A minibinder against a Bastillevirinae flavodoxin, one substitution at a time

The surface we are looking at today lies near the C-terminal end of a flavodoxin from Bastillevirinae. A strand runs beside a helix there, presenting aromatic side chains, lysines, glutamates and exposed backbone, and a 75-residue minibinder covered it with its first two helices. Every structure and binding outcome you will hear about is a prediction, with no experimental measurement behind it.

Here is the target sequence: MTSKKKATMFVYSRKGNTAGILEPLDESYFEYIFQVDKNTIPAEVELAFNDSDVIFIGVPTYFPTYQNEPSYPAYLEVFEYVIKHLEGKTIVVFGSGRSEYALFCGAVDYLGDYLSVKNKVYKFKFEGFPKTSEQNYFKWMVEELLYAE

And here is the starting binder: QDSLFDFIISYGQRFADDALMGEIFAKFIVKQFSLSDSDYDRLSSLFEESGDESAAKFVEALKKQAEKEAKKKKQ

Computed backbone of the complex, before any changes:
């Protein structure tokens, strides 16, 4: 009697690059899916996170060339409390960025490093729109995390 | 194939100091592809050319993971 782990997909992707990693994925992998926008309710996200064993958090890095600090989109600040209080979960933080300067995928590093104190965190970074090989690897990783015993 | 090796080199270098990601990526490569001894030698050479000593250890992680997967199949 093998059971699939419960999972939430929480993704913010204004330009579609971060969400592009999800193209080959079956929605049935996830009990909860948030394509984050202005209508996404933090309390509903919190309930979904609490019900999930595995949480996927997609955060793009949208920086001007000259920023000295990593940041994630200001829109995700609404969810900061819910995300930063996660503990005891398996979490995948993923996102697209640019390699032009030292802070490649800085949002992924910032959030992933913060969460790794109380959670098991996988970080997955890619540049621009993901390549097919990156999509295939990410899909395999999703299945491994949800179905492996 | 050359594109497979480019993929392995790129992500092996990114995970050189991230043991958790290195382990799961190594498992993916070993389970999805059948690498020969000459493939491992080629990968070792490519990592050495990169100059990243931490990334060069990734080939040994691949070999160890391949041994683990071979044992599982016998059982």

At the outset, the binder's first helix brought Phe7, Tyr11 and Arg14 to the target. Its second contributed Leu20, Met21, Ile24, Phe25, Lys27, Phe28 and Gln32. Residues numbered above 100 will always be the target's, and the rest the binder's. Each mutant was made from the best design so far and compared with it.

The first mutant modeled was p.Phe25Trp, and it appeared to impair binding severely. The binder's Phe25 had rested against Tyr137 on the target helix, but with tryptophan there was no reliable placement of the binder. Both residues are aromatic, so I suspect the larger ring system did not fit. The starting design stayed.

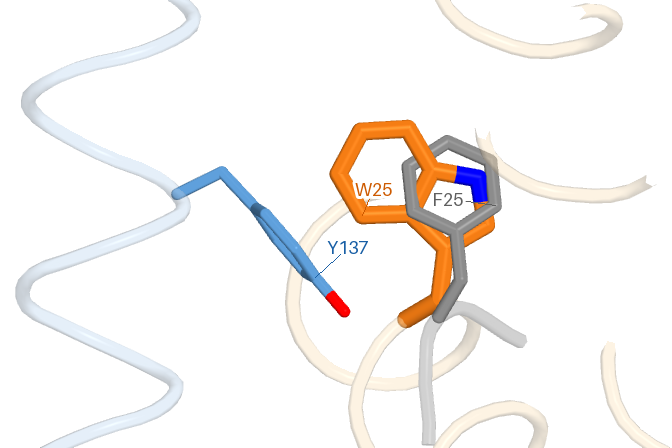
Here is p.Phe25Trp beside target Tyr137, with the old side chain in gray, the new one in orange and the target's residues in blue. Here and below, any dashes link polar atoms that lie close in one sampled model; some don't hold up in repeat predictions, and the text doesn't count them.

The substitution p.Leu20Pro likely made a far looser binder. Leu20, in the second helix, had lain against Lys120 and Tyr122 on the target strand, and the mutant yielded no trustworthy complex. Proline lacks both leucine's reach and the amide hydrogen used in helical hydrogen bonding, and either loss could have mattered.

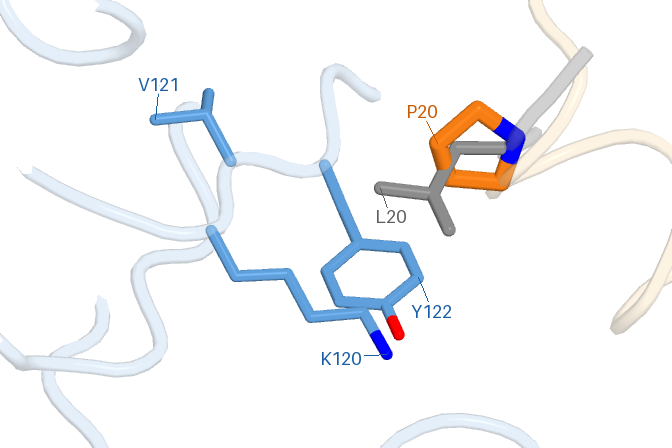
This view shows p.Leu20Pro with target Lys120, Val121 and Tyr122.

With p.Phe28Arg, the predicted hold on the target loosened greatly. Phe28, farther along that helix, had nestled against Tyr137 and Trp140. With arginine, the binder's position became uncertain. A flexible, charged side chain was probably a poor replacement for a flat ring among these aromatics.

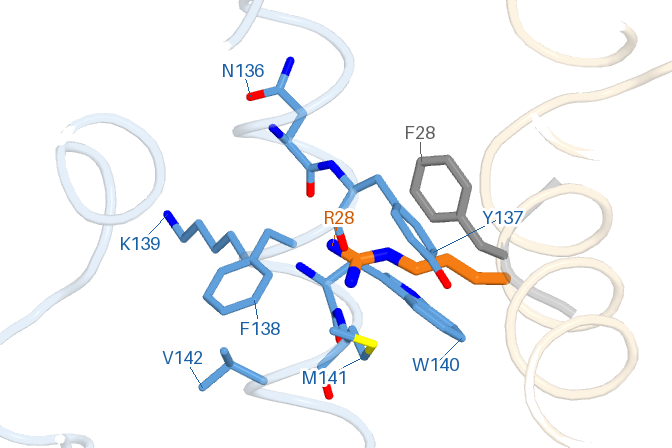
The p.Phe28Arg mutant is laid onto the earlier design's pose, with target residues including Tyr137, Trp140 and Met141.

The p.Arg14Lys variant was predicted to bind about as tightly as the starting design. In the first helix, Arg14 had touched the target's Phe104 and hydrogen-bonded to the backbone of Lys125. Lysine kept the positive charge but made no lasting contact, which suggests that those interactions were dispensable here. The substitution was not kept.

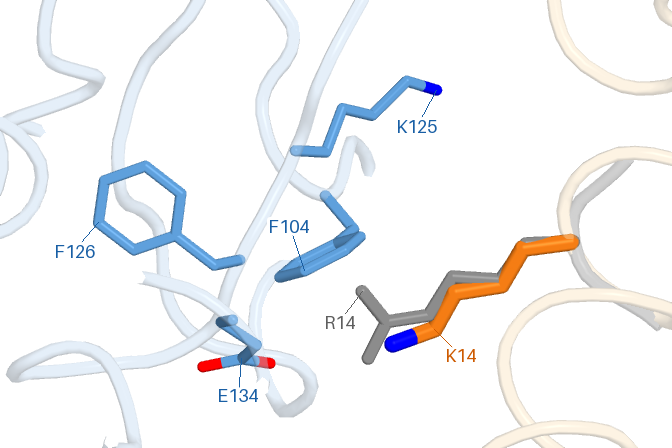
Target Phe104, Lys125, Phe126 and Glu134 are drawn with p.Arg14Lys.

Next came p.Phe28Gly, which was expected to associate with the target far less readily. Glycine removed the ring that had met Tyr137 and Trp140, and no dependable binding arrangement emerged. It likely left that aromatic patch uncovered, and its flexible backbone may also have unsettled the helix.

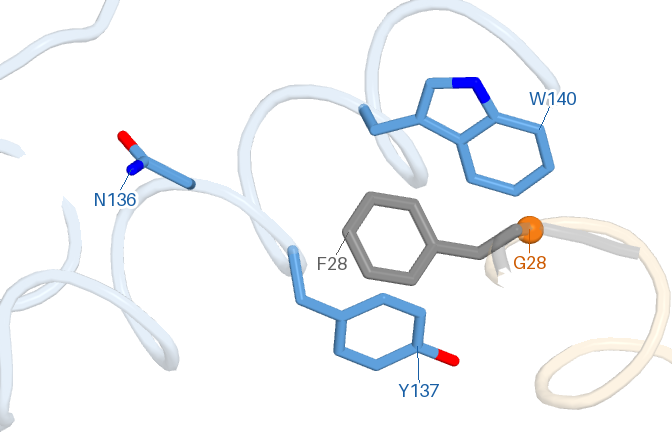
Here p.Phe28Gly is overlaid on the earlier design's pose, by target Asn136, Tyr137 and Trp140.

When p.Lys27Ile was modeled, it appeared to weaken binding sharply. Lys27, in the second helix, had been doing two jobs: its chain lay along Trp140, and its charged tip formed a salt bridge with Glu144. The mutant could not be placed with any certainty. Isoleucine is hydrophobic but short and uncharged, so I infer that reach and charge mattered here.

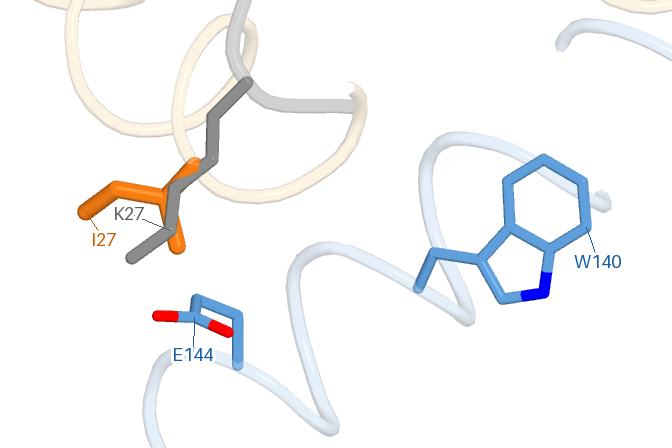
This close-up shows p.Lys27Ile with target Trp140 and Glu144.

The substitution p.Phe28Tyr likely made a far tighter binder. Tyrosine met the same partners as phenylalanine, Tyr137 and Trp140, while over in the first helix Phe7 gained a contact with Glu134. Keeping the ring presumably preserved the aromatic fit. No hydrogen bond from the added hydroxyl to the target appeared, though, and the contacts do not explain so large a gain. This became the best design so far, and Tyr28 was carried forward.

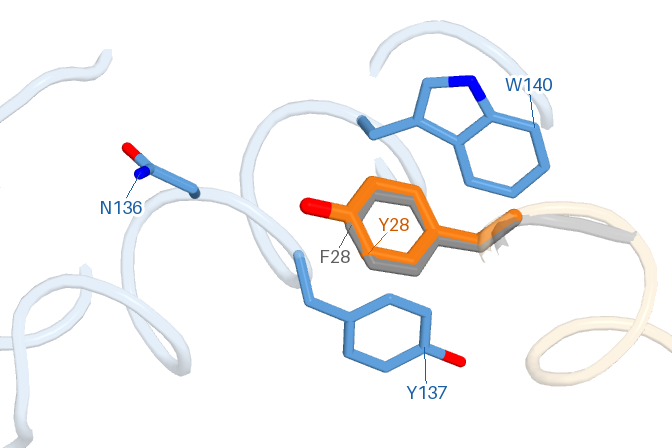
Target Asn136, Tyr137 and Trp140 appear alongside p.Phe28Tyr.

With p.Arg14Ser, the modeled hold loosened. Serine kept neither arginine's contact with Phe104 nor its bond to the Lys125 backbone. The interface also shifted: the binder's Phe15 met Phe124 and Tyr137, and Asp18 met Tyr122, while Leu20, Met21 and Ile24 lost contacts along the strand. Remember that lysine had given up arginine's contacts without penalty, albeit in the starting design. Perhaps a long, positive, helix-friendly side chain mattered more than those particular interactions.

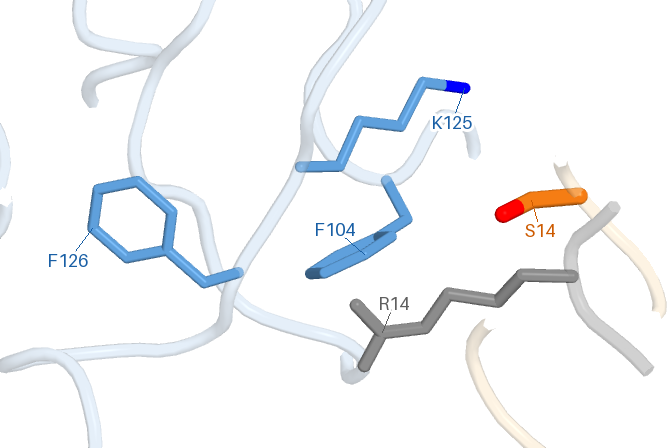
Here p.Arg14Ser is drawn with target Phe104, Lys125 and Phe126.

The p.Arg14Pro variant was predicted to bind far less tightly than the best design so far. Proline likewise made no persistent contact with Phe104 or Lys125, and in addition Phe7 left Glu134 and Ile24 left Leu145. The penalty exceeded serine's, plausibly because proline distorted the first helix as well as removing the charge.

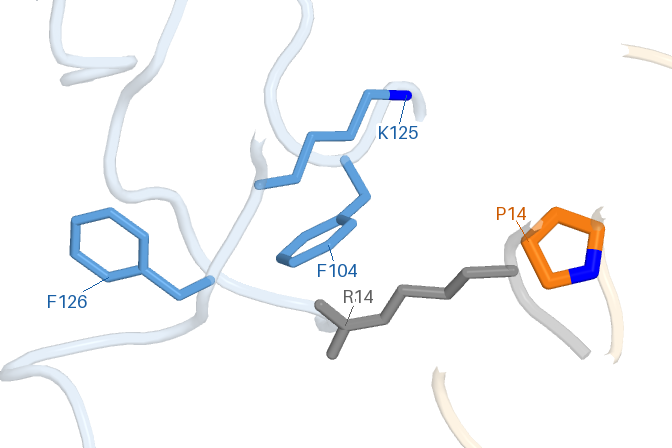
This view shows p.Arg14Pro with target Phe104, Lys125 and Phe126.

Then came p.Tyr28Met, which was expected to associate much less readily. Where tyrosine had sat against Tyr137 and Trp140, methionine left the binder without a credible placement. Methionine is hydrophobic and comfortable in helices, so taken with arginine and glycine, this suggests that the position needed an aromatic ring. Tyr28 stayed.

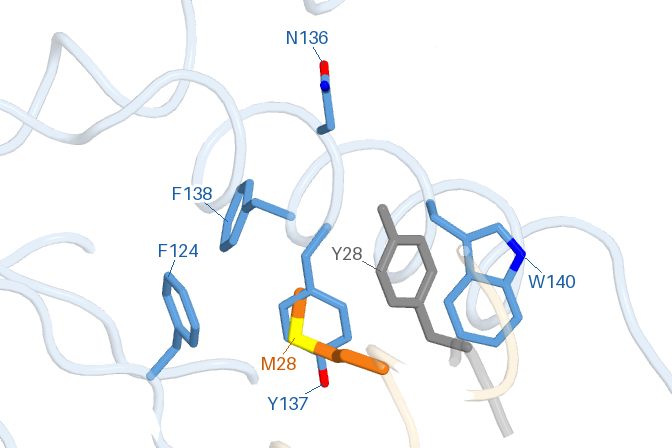
The p.Tyr28Met mutant is set onto the earlier design's pose, with target residues including Phe124, Tyr137 and Trp140.

In the model of p.Ile24Trp, binding appeared badly impaired. Ile24 sat in the middle of the second helix's binding face, against Tyr122, Trp140, Met141 and Leu145. Tryptophan kept those partners and reached Glu144 too. Elsewhere, Tyr11 met Tyr137, Arg14 formed a salt bridge with Glu134, and the Phe25 backbone hydrogen-bonded to Tyr137, while Phe7 lost Glu134 and Lys27 lost its close fit against Glu144. The bulky ring may have crowded the site; evidently, added contacts did not guarantee a better prediction.

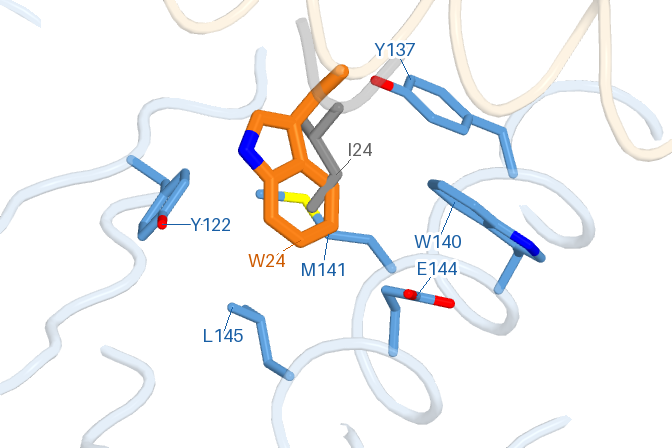
Target Tyr122, Tyr137, Trp140, Met141, Glu144 and Leu145 are shown with p.Ile24Trp.

The substitution p.Met21Ser likely made the binder far tighter. Met21, early in the second helix, had leaned on Tyr122, Lys123 and Phe124. Serine traded that for a hydrogen bond to the backbone of Lys123. Ile24 lost Met141, while the Arg14 salt bridge with Glu134 and the Phe25 backbone bond to Tyr137 appeared. Both had also appeared with tryptophan at position 24, so they are unlikely to be the whole explanation. My reading is that a small hydroxyl side chain suited the exposed strand backbone and let the helix seat better. This became the best design so far, carrying Ser21 and Tyr28.

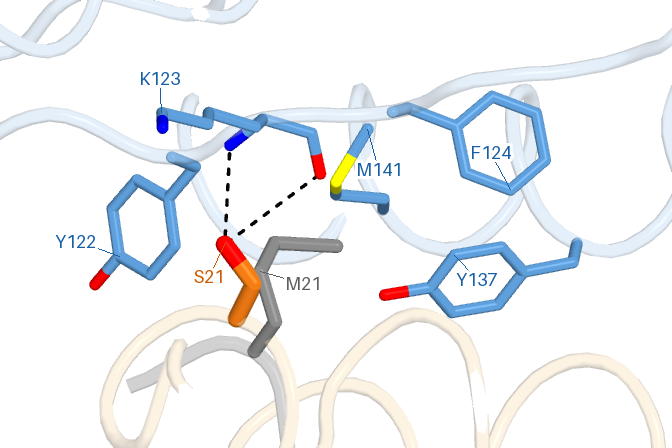
Here p.Met21Ser appears with target Tyr122, Lys123, Phe124, Tyr137 and Met141.

With p.Asp18His, the computed hold slackened greatly. Asp18, in the loop between the first two helices, had only grazed Lys123. Histidine settled against that lysine, and Phe7 lost Glu134. Removing a negative charge near a lysine may have been costly, or aspartate may have helped shape the loop, but the contacts alone do not account for the drop.

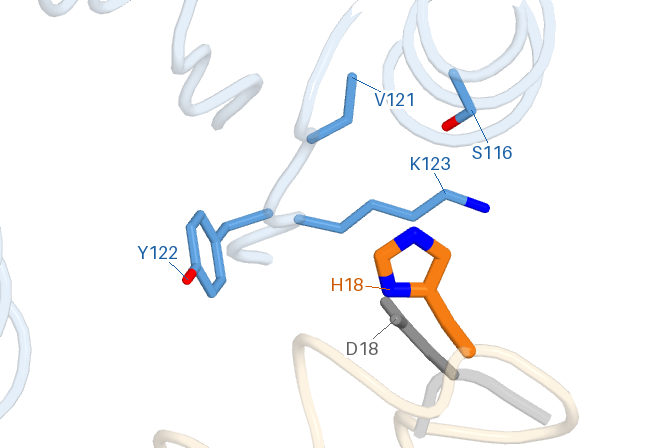
This close-up shows p.Asp18His with target Ser116, Val121, Tyr122 and Lys123.

The p.Tyr11Gln variant was predicted to bind less tightly than the best design so far. Tyr11, in the first helix, had touched Phe124 and Glu134, hydrogen-bonding to both Glu134 and the Lys125 backbone. Glutamine preserved the Phe124 contact and the backbone bond but lost Glu134 entirely, and Phe7's new contact with Tyr137 did not make up for it. Tyrosine's advantage seems to have been engaging the target's strand and helix at once.

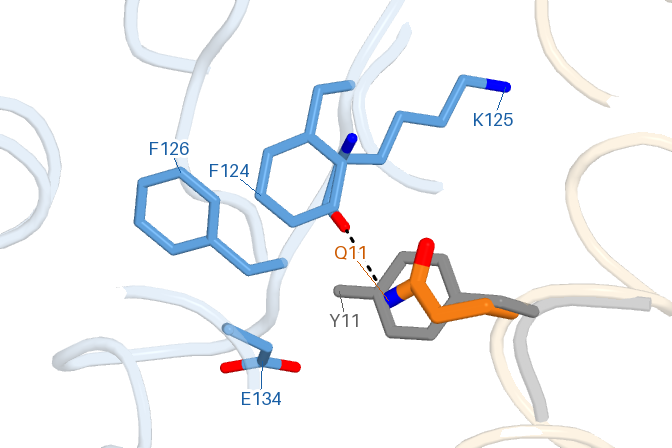
Target Phe124, Lys125, Phe126 and Glu134 are drawn with p.Tyr11Gln.

Moving to p.Phe7Trp, we had a mutant expected to associate far less readily. Phe7, one helical turn before Tyr11, had rested on Ser133 and Glu134. Tryptophan stayed on Ser133, added a hydrogen bond to it, and exchanged Glu134 for Tyr137. Ile24 regained Met141 and Tyr11 reached Tyr137, but Tyr11 lost its Phe124 contact and its bond to Glu134. The larger ring probably gained its own hydrogen bond at the price of displacing that neighbor.

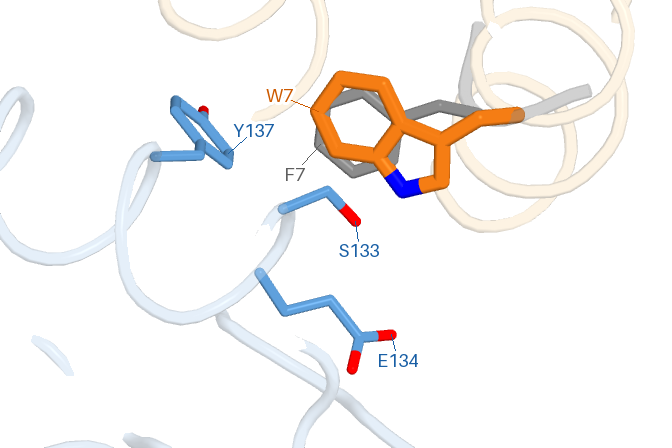
Here p.Phe7Trp is shown with target Ser133, Glu134 and Tyr137.

Modeling p.Leu20Glu suggested that it impaired binding severely. You might have expected glutamate to pair with Lys120, but no salt bridge formed. It kept only Tyr122 of leucine's partners, losing Lys120, while Ile24 regained Met141. Together with proline, this suggests a need for a nonpolar, helix-compatible side chain lying across the tyrosine ring and the lysine's hydrocarbon stem.

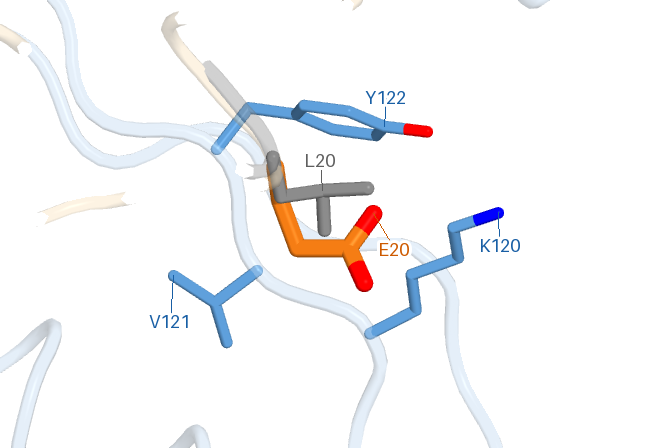
This view shows p.Leu20Glu with target Lys120, Val121 and Tyr122.

The substitution p.Lys74Ala likely made the binder neither tighter nor looser. Position 74 lay in the fourth helix, almost at the binder's C-terminus, and neither lysine nor alanine made a sustained contact with the target. That presumably explains the indifference, and the substitution was not kept.

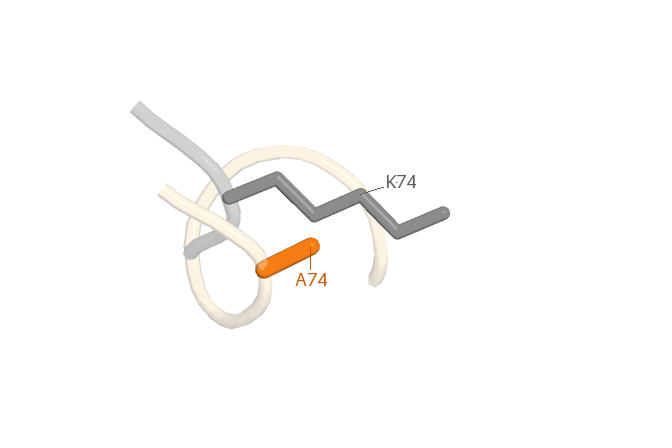
Here is p.Lys74Ala, with no target residue close enough to be drawn.

The best design overall, then, was p.Met21Ser + p.Phe28Tyr. It was predicted to bind far better than the starting design, and its interface was modeled with confidence.

Here is its sequence: QDSLFDFIISYGQRFADDALSGEIFAKYIVKQFSLSDSDYDRLSSLFEESGDESAAKFVEALKKQAEKEAKKKKQ

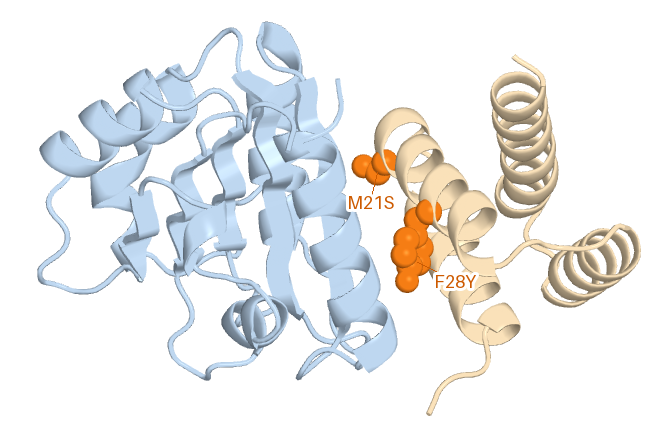
The whole final complex is shown with the target in pale blue, the binder in pale orange and the side chains that differ from the start as orange spheres.

So what did this target want from a binder? Along its helix, the predictions favored an aromatic ring at binder position 28, preferably tyrosine, against Tyr137 and Trp140. They favored phenylalanine at 7 and 25, a compact hydrophobic isoleucine at 24, and lysine at 27 to lie along Trp140 and pair with Glu144. Along the strand, they favored leucine at 20, a small serine at 21 bonding to the Lys123 backbone, and tyrosine at 11 linking Phe124 and the Lys125 backbone to Glu134. Position 14 seemed to suit a long, positive side chain, and the loop did better with aspartate at 18 than with histidine.

The predictions argued against tryptophan at 7, 24 or 25, proline in the contacting helices, glutamate at 20, and giving up the lysine at 27 or the ring at 28. Above all, they favored side chains that fitted this surface without crowding their neighbors, even when a bigger one touched more of it.